Student: The target is a diguanylate cyclase from the PVC group.

Target sequence: MSDIPTSLPLWLALLSLSEQATRDWLTGLHNRRYFEETLADHIAAANRYDRKLSLVLFDIDHFKQINDRNGHEAGDSALKHFGKILQATTRAADIVCRYGGDEFAVILPETGRENAERFAQRVIAKQKYPTVTTGIAALPSANLVAAADADLMLRKRESRRSPSQ

Starting binder: MSLIEELKEAVKILEKIEKKLKESYDILDEFRYFFGSSEDTDDLYYKILKELGILKILIKVLKEYIKNN

The two are predicted to dock like this:
Amino acid sequence: MSDIPTSLPLWLALLSLSEQATRDWLTGLHNRRYFEETLADHIAAANRYDRKLSLVLFDIDHFKQINDRNGHEAGDSALKHFGKILQATTRAADIVCRYGGDEFAVILPETGRENAERFAQRVIAKQKYPTVTTGIAALPSANLVAAADADLMLRKRESRRSPSQ
Amino acid sequence: MSLIEELKEAVKILEKIEKKLKESYDILDEFRYFFGSSEDTDDLYYKILKELGILKILIKVLKEYIKNN
Repeated sequence: MSDIPTSLPLWLALLSLSEQATRDWLTGLHNRRYFEETLADHIAAANRYDRKLSLVLFDIDHFKQINDRNGHEAGDSALKHFGKILQATTRAADIVCRYGGDEFAVILPETGRENAERFAQRVIAKQKYPTVTTGIAALPSANLVAAADADLMLRKRESRRSPSQ
Repeated sequence: MSLIEELKEAVKILEKIEKKLKESYDILDEFRYFFGSSEDTDDLYYKILKELGILKILIKVLKEYIKNN
């Protein structure tokens, strides 16, 4: 983002800059910067009239092993594929972001914990390989991201203890 | 006008747009609260909220670019 082309109309340059600043180039999803900004606005909006809001975090299982065994193009393909699954499973109002290297976040407006669990199960059912682990939190919560991350870590720990079924 | 001067004017306009978008989504949310939700009003409300997030980031990035040049 170091150069803004002077040969384009200003509004075209601003549109290009907004895409670069808010999107992940590999998956086309929104990026972490956009996630952090818009989550604050969604929480404020939900709290105004006590509306439901949930957050689901996803982590691709064994992602390092995919890269190590099959190379980085295989990891990139896994990221793109999961991004497409998330986009196909979400509504227009939902916010889908790549949050980290192999981590994804979905903001679900108007959605309580139970319906967020159902959403997560739909994603898991579509994403056969590689599998994903989820962490879910809903308002009210003092820190929605921390709560969803704690749930994710709990589910990762339980998965190691009970690998079947 | 230089590129930096153009960007400073763009930021002023974008900040004005941001204020109007905030006002609009507040009004639409009040409408939804008192008169009930519909698919069309929810779609518009969440679309405004999405665009507000994009605009806020664009303004921040432009301000940083201006500061550094």

Every structure here is predicted, and each verdict on binding is computed from those structures rather than measured. How does Y33H+Y46F fare?

Tutor: It ranks higher than the start, and both substitutions carry forward. In the binder's first helix, His33 rests against target Tyr49, as the tyrosine did. In the second, Phe46 still meets target Ala93, Pro109 and Glu110, but gives up contact with His42 and a hydrogen bond to Glu110. Binder Tyr45 and Asp29 gain hydrogen bonds with target Arg51, which may help, though neither substitution can be credited alone.

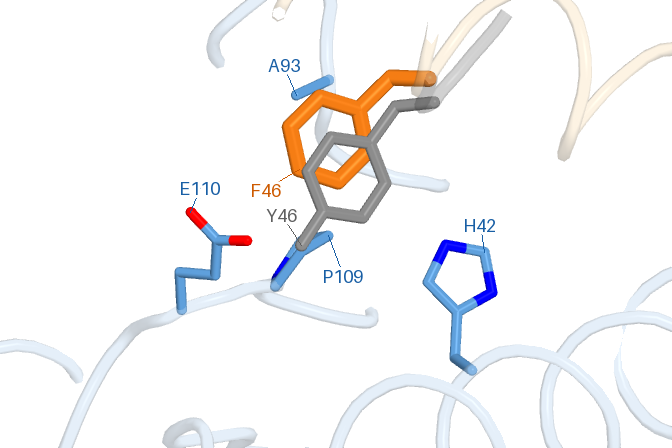
Y46F beside target His42, Ala93, Pro109 and Glu110, with the old side chain gray, the new one orange and target residues blue. Only one of the repeated predictions is pictured each time, with dashes for its possible hydrogen bonds; the discussion ignores those that don't recur across predictions.

Student: What does F46M+K56F do?

Tutor: Computed binding goes down sharply, and the binder cannot be placed reliably. The variant removes the ring beside target Ala93 and Pro109, along with binder Lys56's salt bridge to target Asp41. Phenylalanine probably suits that acidic spot poorly.

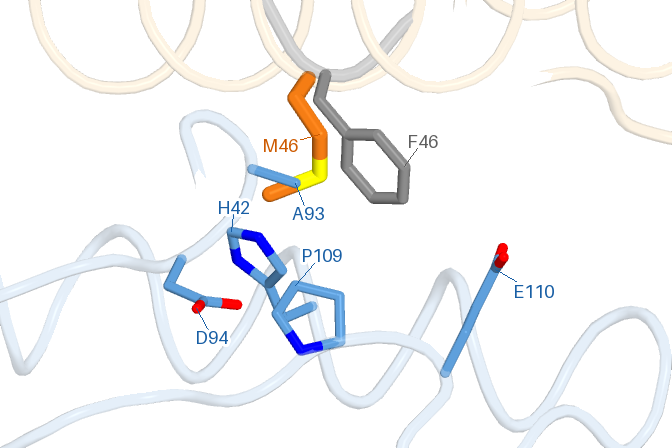
F46M, overlaid on the earlier design's pose, with target His42, Ala93, Pro109 and Glu110.

Student: And D29W+G53M?

Tutor: This ranks lower than the best design so far. Binder Asp29 forms salt bridges with target Arg48 and Arg51, whereas tryptophan only leans on Tyr49 and Arg51. Binder Asp26 loses its bridge to target Arg48 too. The new Met53 reaches target Tyr34, Glu37, Thr38 and Asp41, but any benefit seems too small to offset the lost charge pairs.

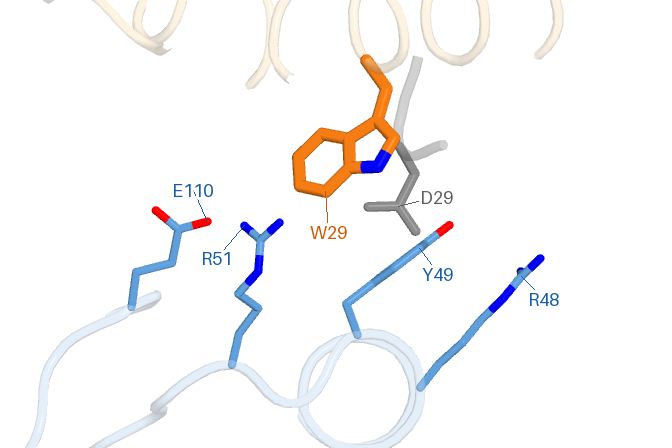
D29W with target Arg48, Tyr49, Arg51 and Glu110.

Student: What about K50M+V61F?

Tutor: Computed binding goes down. Binder Lys50 hydrogen-bonds to the backbone of target Ala92 and lies along Ala93 and Ile95. Methionine, lacking a polar tip, retains only the backbone hydrogen bond with target Tyr34. Further along the second helix, Phe61 adds target Ala21 and Arg33 to valine's contact with Leu17, without rescuing the variant.

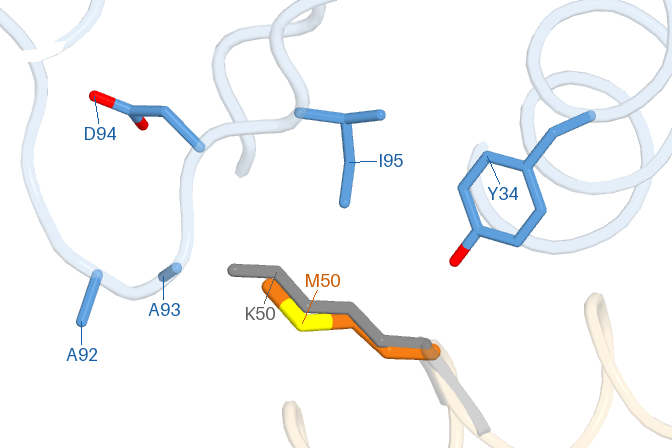
K50M with target Tyr34, Ala92, Ala93 and Ile95.

Student: How does L7V+F46H compare?

Tutor: It ranks lower. Binder position 7 only grazes the target with either side chain. His46 stays against target Ala93 and Pro109 but leaves Glu110, and binder Tyr45 loses its hydrogen bond to target Arg51. A more polar ring may be a poorer partner for alanine and proline.

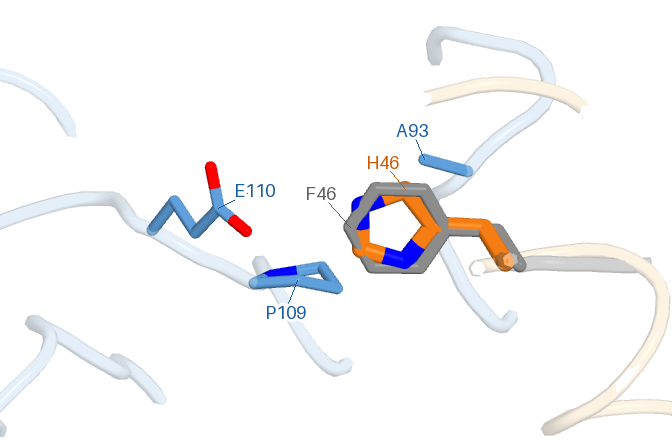
F46H with target Ala93, Pro109 and Glu110.

Student: What happens with L49N+K50E?

Tutor: The variant ranks far lower, with no trustworthy placement of the binder. In the best design so far, Leu49 covers target His42 and Lys50 donates a hydrogen bond to the target backbone. Asparagine offers less nonpolar surface, while glutamate cannot donate that bond and would bring negative charge near target Asp94. Either could be responsible.

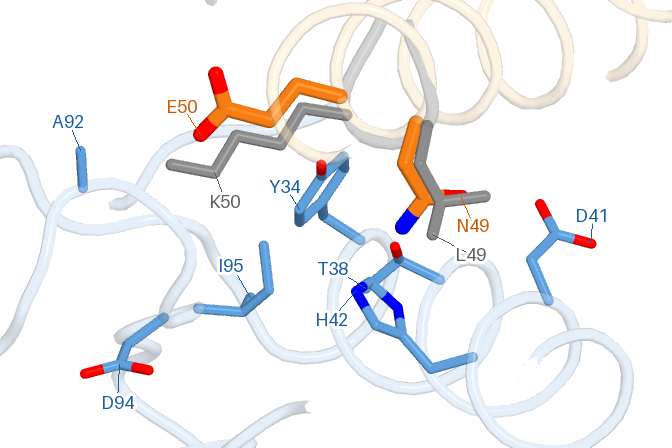
L49N+K50E, overlaid on the earlier design's pose, with target Tyr34, His42, Ala92, Asp94 and Ile95.

Student: And with D29E+I54E?

Tutor: Computed binding drops. Binder Glu29 keeps the salt bridge to target Arg51 but misses Arg48, suggesting that length matters as well as charge. Binder Glu54 preserves isoleucine's contacts with target Thr22 and Tyr34, adding a salt bridge to Arg23 and a hydrogen bond to His30. Those gains may not repay the cost of partly burying a charge. Binder Asp42 also ends up near the similarly charged target Glu110.

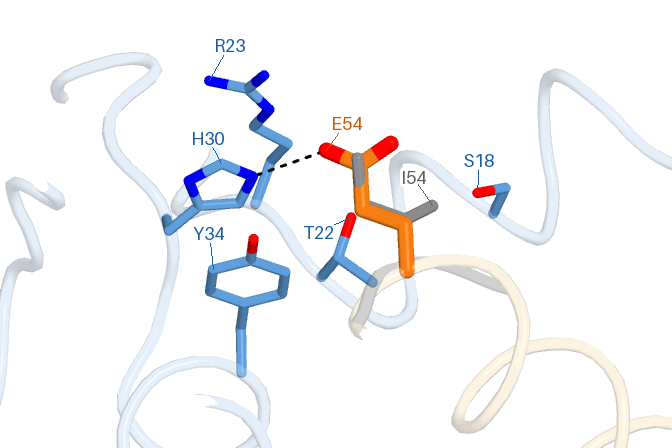
I54E with target Thr22, Arg23, His30 and Tyr34.

Student: Where does E6A+K60H land?

Tutor: It ranks about the same and is not adopted. Binder position 6 merely brushes target Leu10, before and after. His60 gives up lysine's salt bridge to target Glu37, so that bridge appears dispensable. So does binder Tyr45's hydrogen bond to target Arg51, which also disappears.

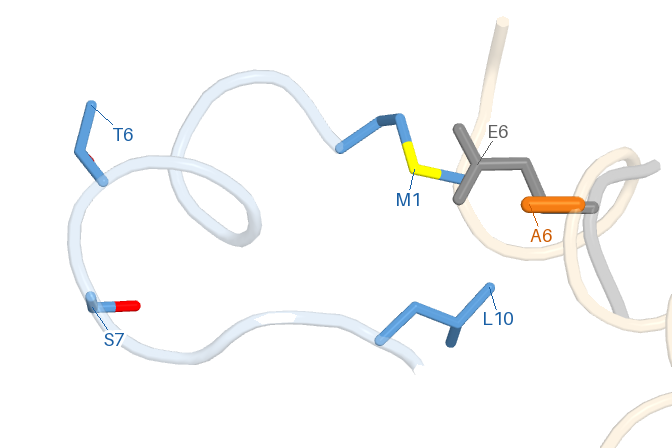
E6A with target Met1, Thr6, Ser7 and Leu10.

Student: What does R32N+F46Y give?

Tutor: A lower rank. Binder Tyr46 regains contact with target His42 and the hydrogen bond to Glu110. Binder Arg32 forms a salt bridge with that same glutamate, despite lying near the positive target Arg51, while asparagine makes no lasting contact. Binder Asp42 again approaches target Glu110. The lost charge pair could matter, but so could the restored hydroxyl.

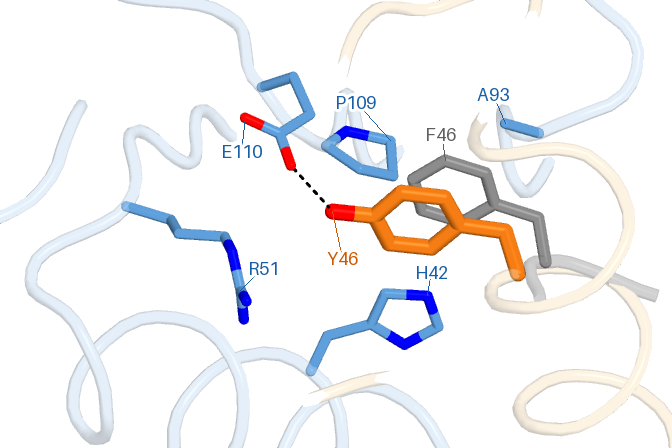
F46Y with target His42, Ala93, Pro109 and Glu110.

Student: How about K50H+V61I?

Tutor: Computed binding is essentially unchanged, so the best design so far stands. Binder His50 keeps the contacts with target Tyr34, Ala93 and Ile95, and hydrogen-bonds to the backbone of Ala93 instead of Ala92, apparently doing much of lysine's job. Ile61 only skims target Leu17, Ala21 and Arg33, while binder Ala10 and Leu14 gain contact with target Trp11.

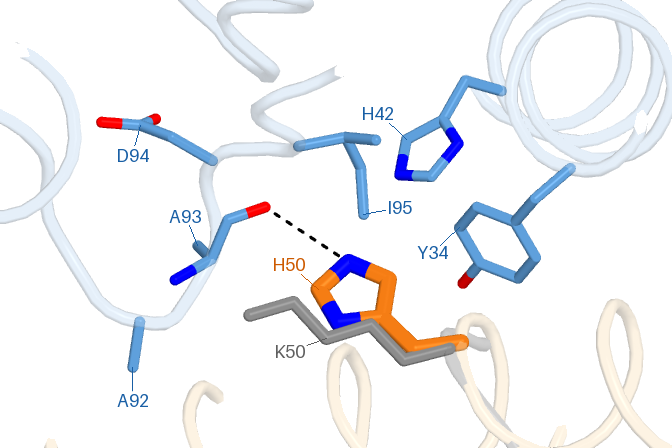
K50H with target Tyr34, Ala92, Ala93 and Ile95.

Student: And K50Q+I57M?

Tutor: That ranks much lower. Binder Gln50 has only faint contact with target Tyr34 and Ala92, and lysine's hydrogen bonds are gone, so polarity alone seems insufficient. Met57 retains isoleucine's contacts with target Thr22, Arg33, Tyr34 and Glu37 but loses Ala21. A new salt bridge from binder Glu64 to target Arg33 does not make up the difference.

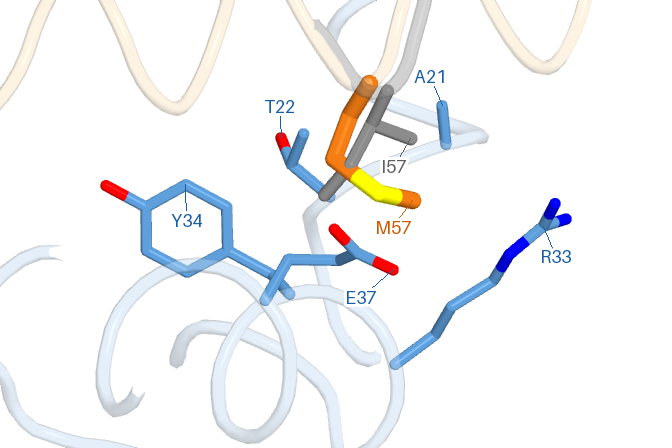
I57M with target Ala21, Thr22, Arg33, Tyr34 and Glu37.

Student: What comes of L58K+V61A?

Tutor: Computed binding goes down. Binder Leu58 and Val61 both sit against target Leu17, and neither replacement does: lysine keeps only target Ser18, and alanine hardly reaches Ala21. Uncovering that hydrophobic part of the target helix is a plausible cause.

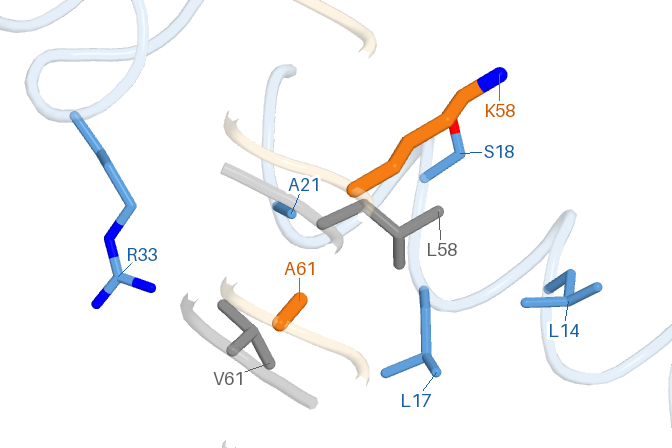
L58K+V61A with target Leu14, Leu17, Ser18 and Ala21.

Student: How does L7V+D29L do?

Tutor: It ranks below the best design so far. Binder Val7 loses an already marginal contact. Leu29 lies against target Ala45, Arg48 and Tyr49 but cannot form aspartate's salt bridges. Together with the tryptophan and glutamate variants, this suggests that the target's arginines prefer aspartate here, although each variant carries another substitution.

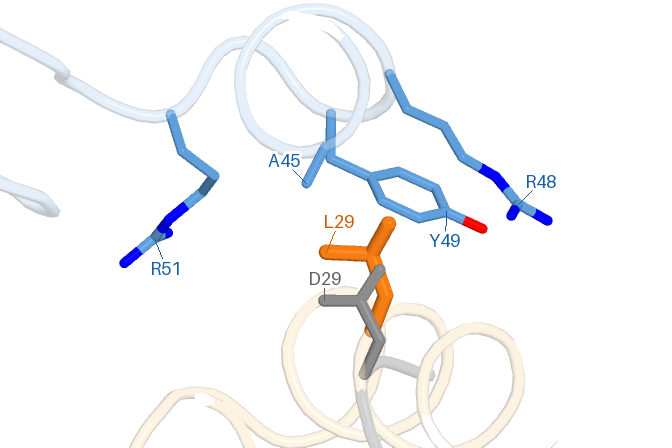
D29L with target Ala45, Arg48, Tyr49 and Arg51.

Student: What about L28V+V61I?

Tutor: Computed binding goes up, and this becomes the best design so far. Binder position 28 has no persistent target contact either way. Ile61 trades valine's firmer contact with target Leu17 for light touches on Leu17, Ala21 and Arg33, so local contacts do not explain the gain. Binder Ala10 and Leu14 settle against target Trp11, which may contribute, but they also do so in K50H+V61I without a rise in rank.

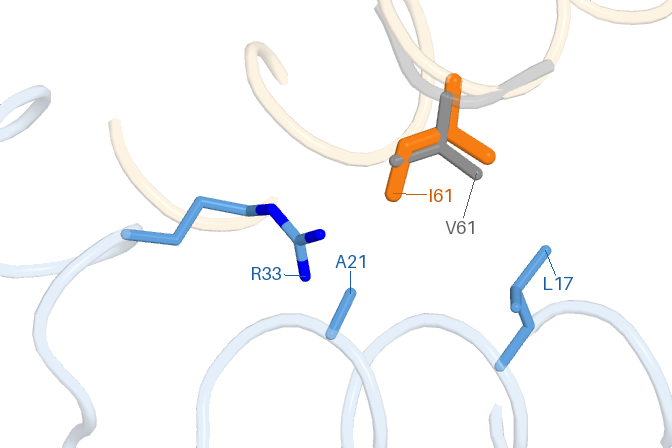
V61I with target Leu17, Ala21 and Arg33.

Student: What is the effect of E30K+G53P?

Tutor: The variant ranks higher, and both substitutions are kept. Binder Gly53 scarcely reaches the target, whereas proline fits against target Tyr34, Glu37 and Thr38. Proline often strains a helix, but here its compact ring may fill a gap. Binder Lys50 gains a hydrogen bond to the backbone of target Asp94, while Phe46 loses contact with target Glu110 and Ile57 with target Tyr34. Binder position 30 goes from brushing target Tyr49 to holding a positive charge near Arg48. That looks unhelpful, though the two effects cannot be separated.

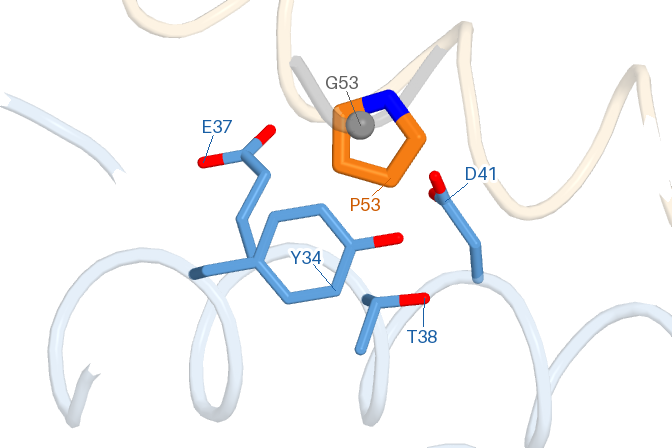
G53P with target Tyr34, Glu37, Thr38 and Asp41.

Student: And L14D+I57K?

Tutor: Computed binding falls steeply, and no dependable arrangement of the complex emerges. Binder Leu14 had rested on target Trp11, and binder Ile57 among target Thr22, Arg33 and Glu37. Charges in these closely fitted places probably carry a heavy cost for shedding water.

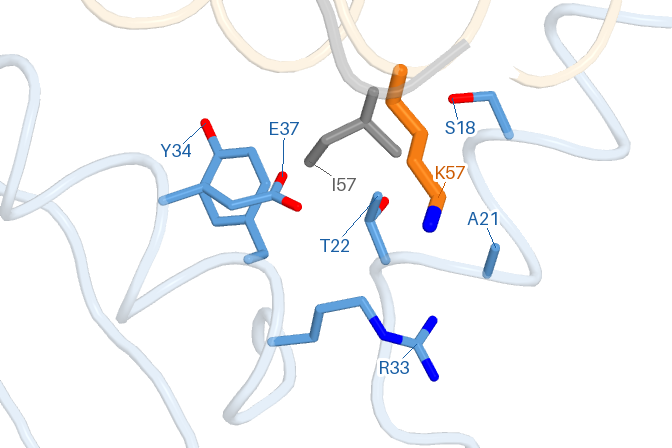
I57K, overlaid on the earlier design's pose, with target Thr22, Arg33, Tyr34 and Glu37.

Student: Which design is best overall?

Tutor: The one carrying L28V+E30K+Y33H+Y46F+G53P+V61I. It ranks far higher than the start, and its interface is predicted with confidence.

Final binder: MSLIEELKEAVKILEKIEKKLKESYDIVDKFRHFFGSSEDTDDLYFKILKELPILKILIKILKEYIKNN

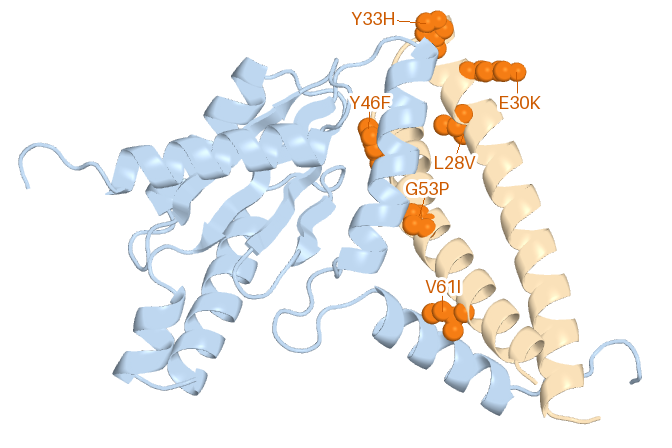
The whole final complex, with the target pale blue, the binder pale orange and side chains that differ from the start as orange spheres.

Student: So what does this target want from a binder?

Tutor: Substitutions come in pairs here, so preferences at single positions are inferences. On the binder's first helix, the predictions favor nonpolar Ala10, Ile13 and Leu14 around target Trp11, short acidic Asp26 and Asp29 facing target Arg48 and Arg51, and Arg32 paired with target Glu110.

On the second helix, they favor Phe46 against target Ala93 and Pro109, Leu49 against target His42, and a side chain at position 50, lysine or perhaps histidine, that hydrogen-bonds to the backbone of the target loop from Ala92 to Asp94. Compact Pro53 and hydrophobic Ile54 meet target Tyr34, Lys56 pairs with target Glu37 and Asp41, and Ile57, Leu58 and Leu62 supply nonpolar surface along the target helices.

The predictions disfavor variants that replace binder Asp29, lose the hydrogen bonding to the loop at position 50, or put charges at hydrophobic positions 14, 54, 57 or 58. Extra contacts or a new salt bridge alone are no assurance that computed binding goes up.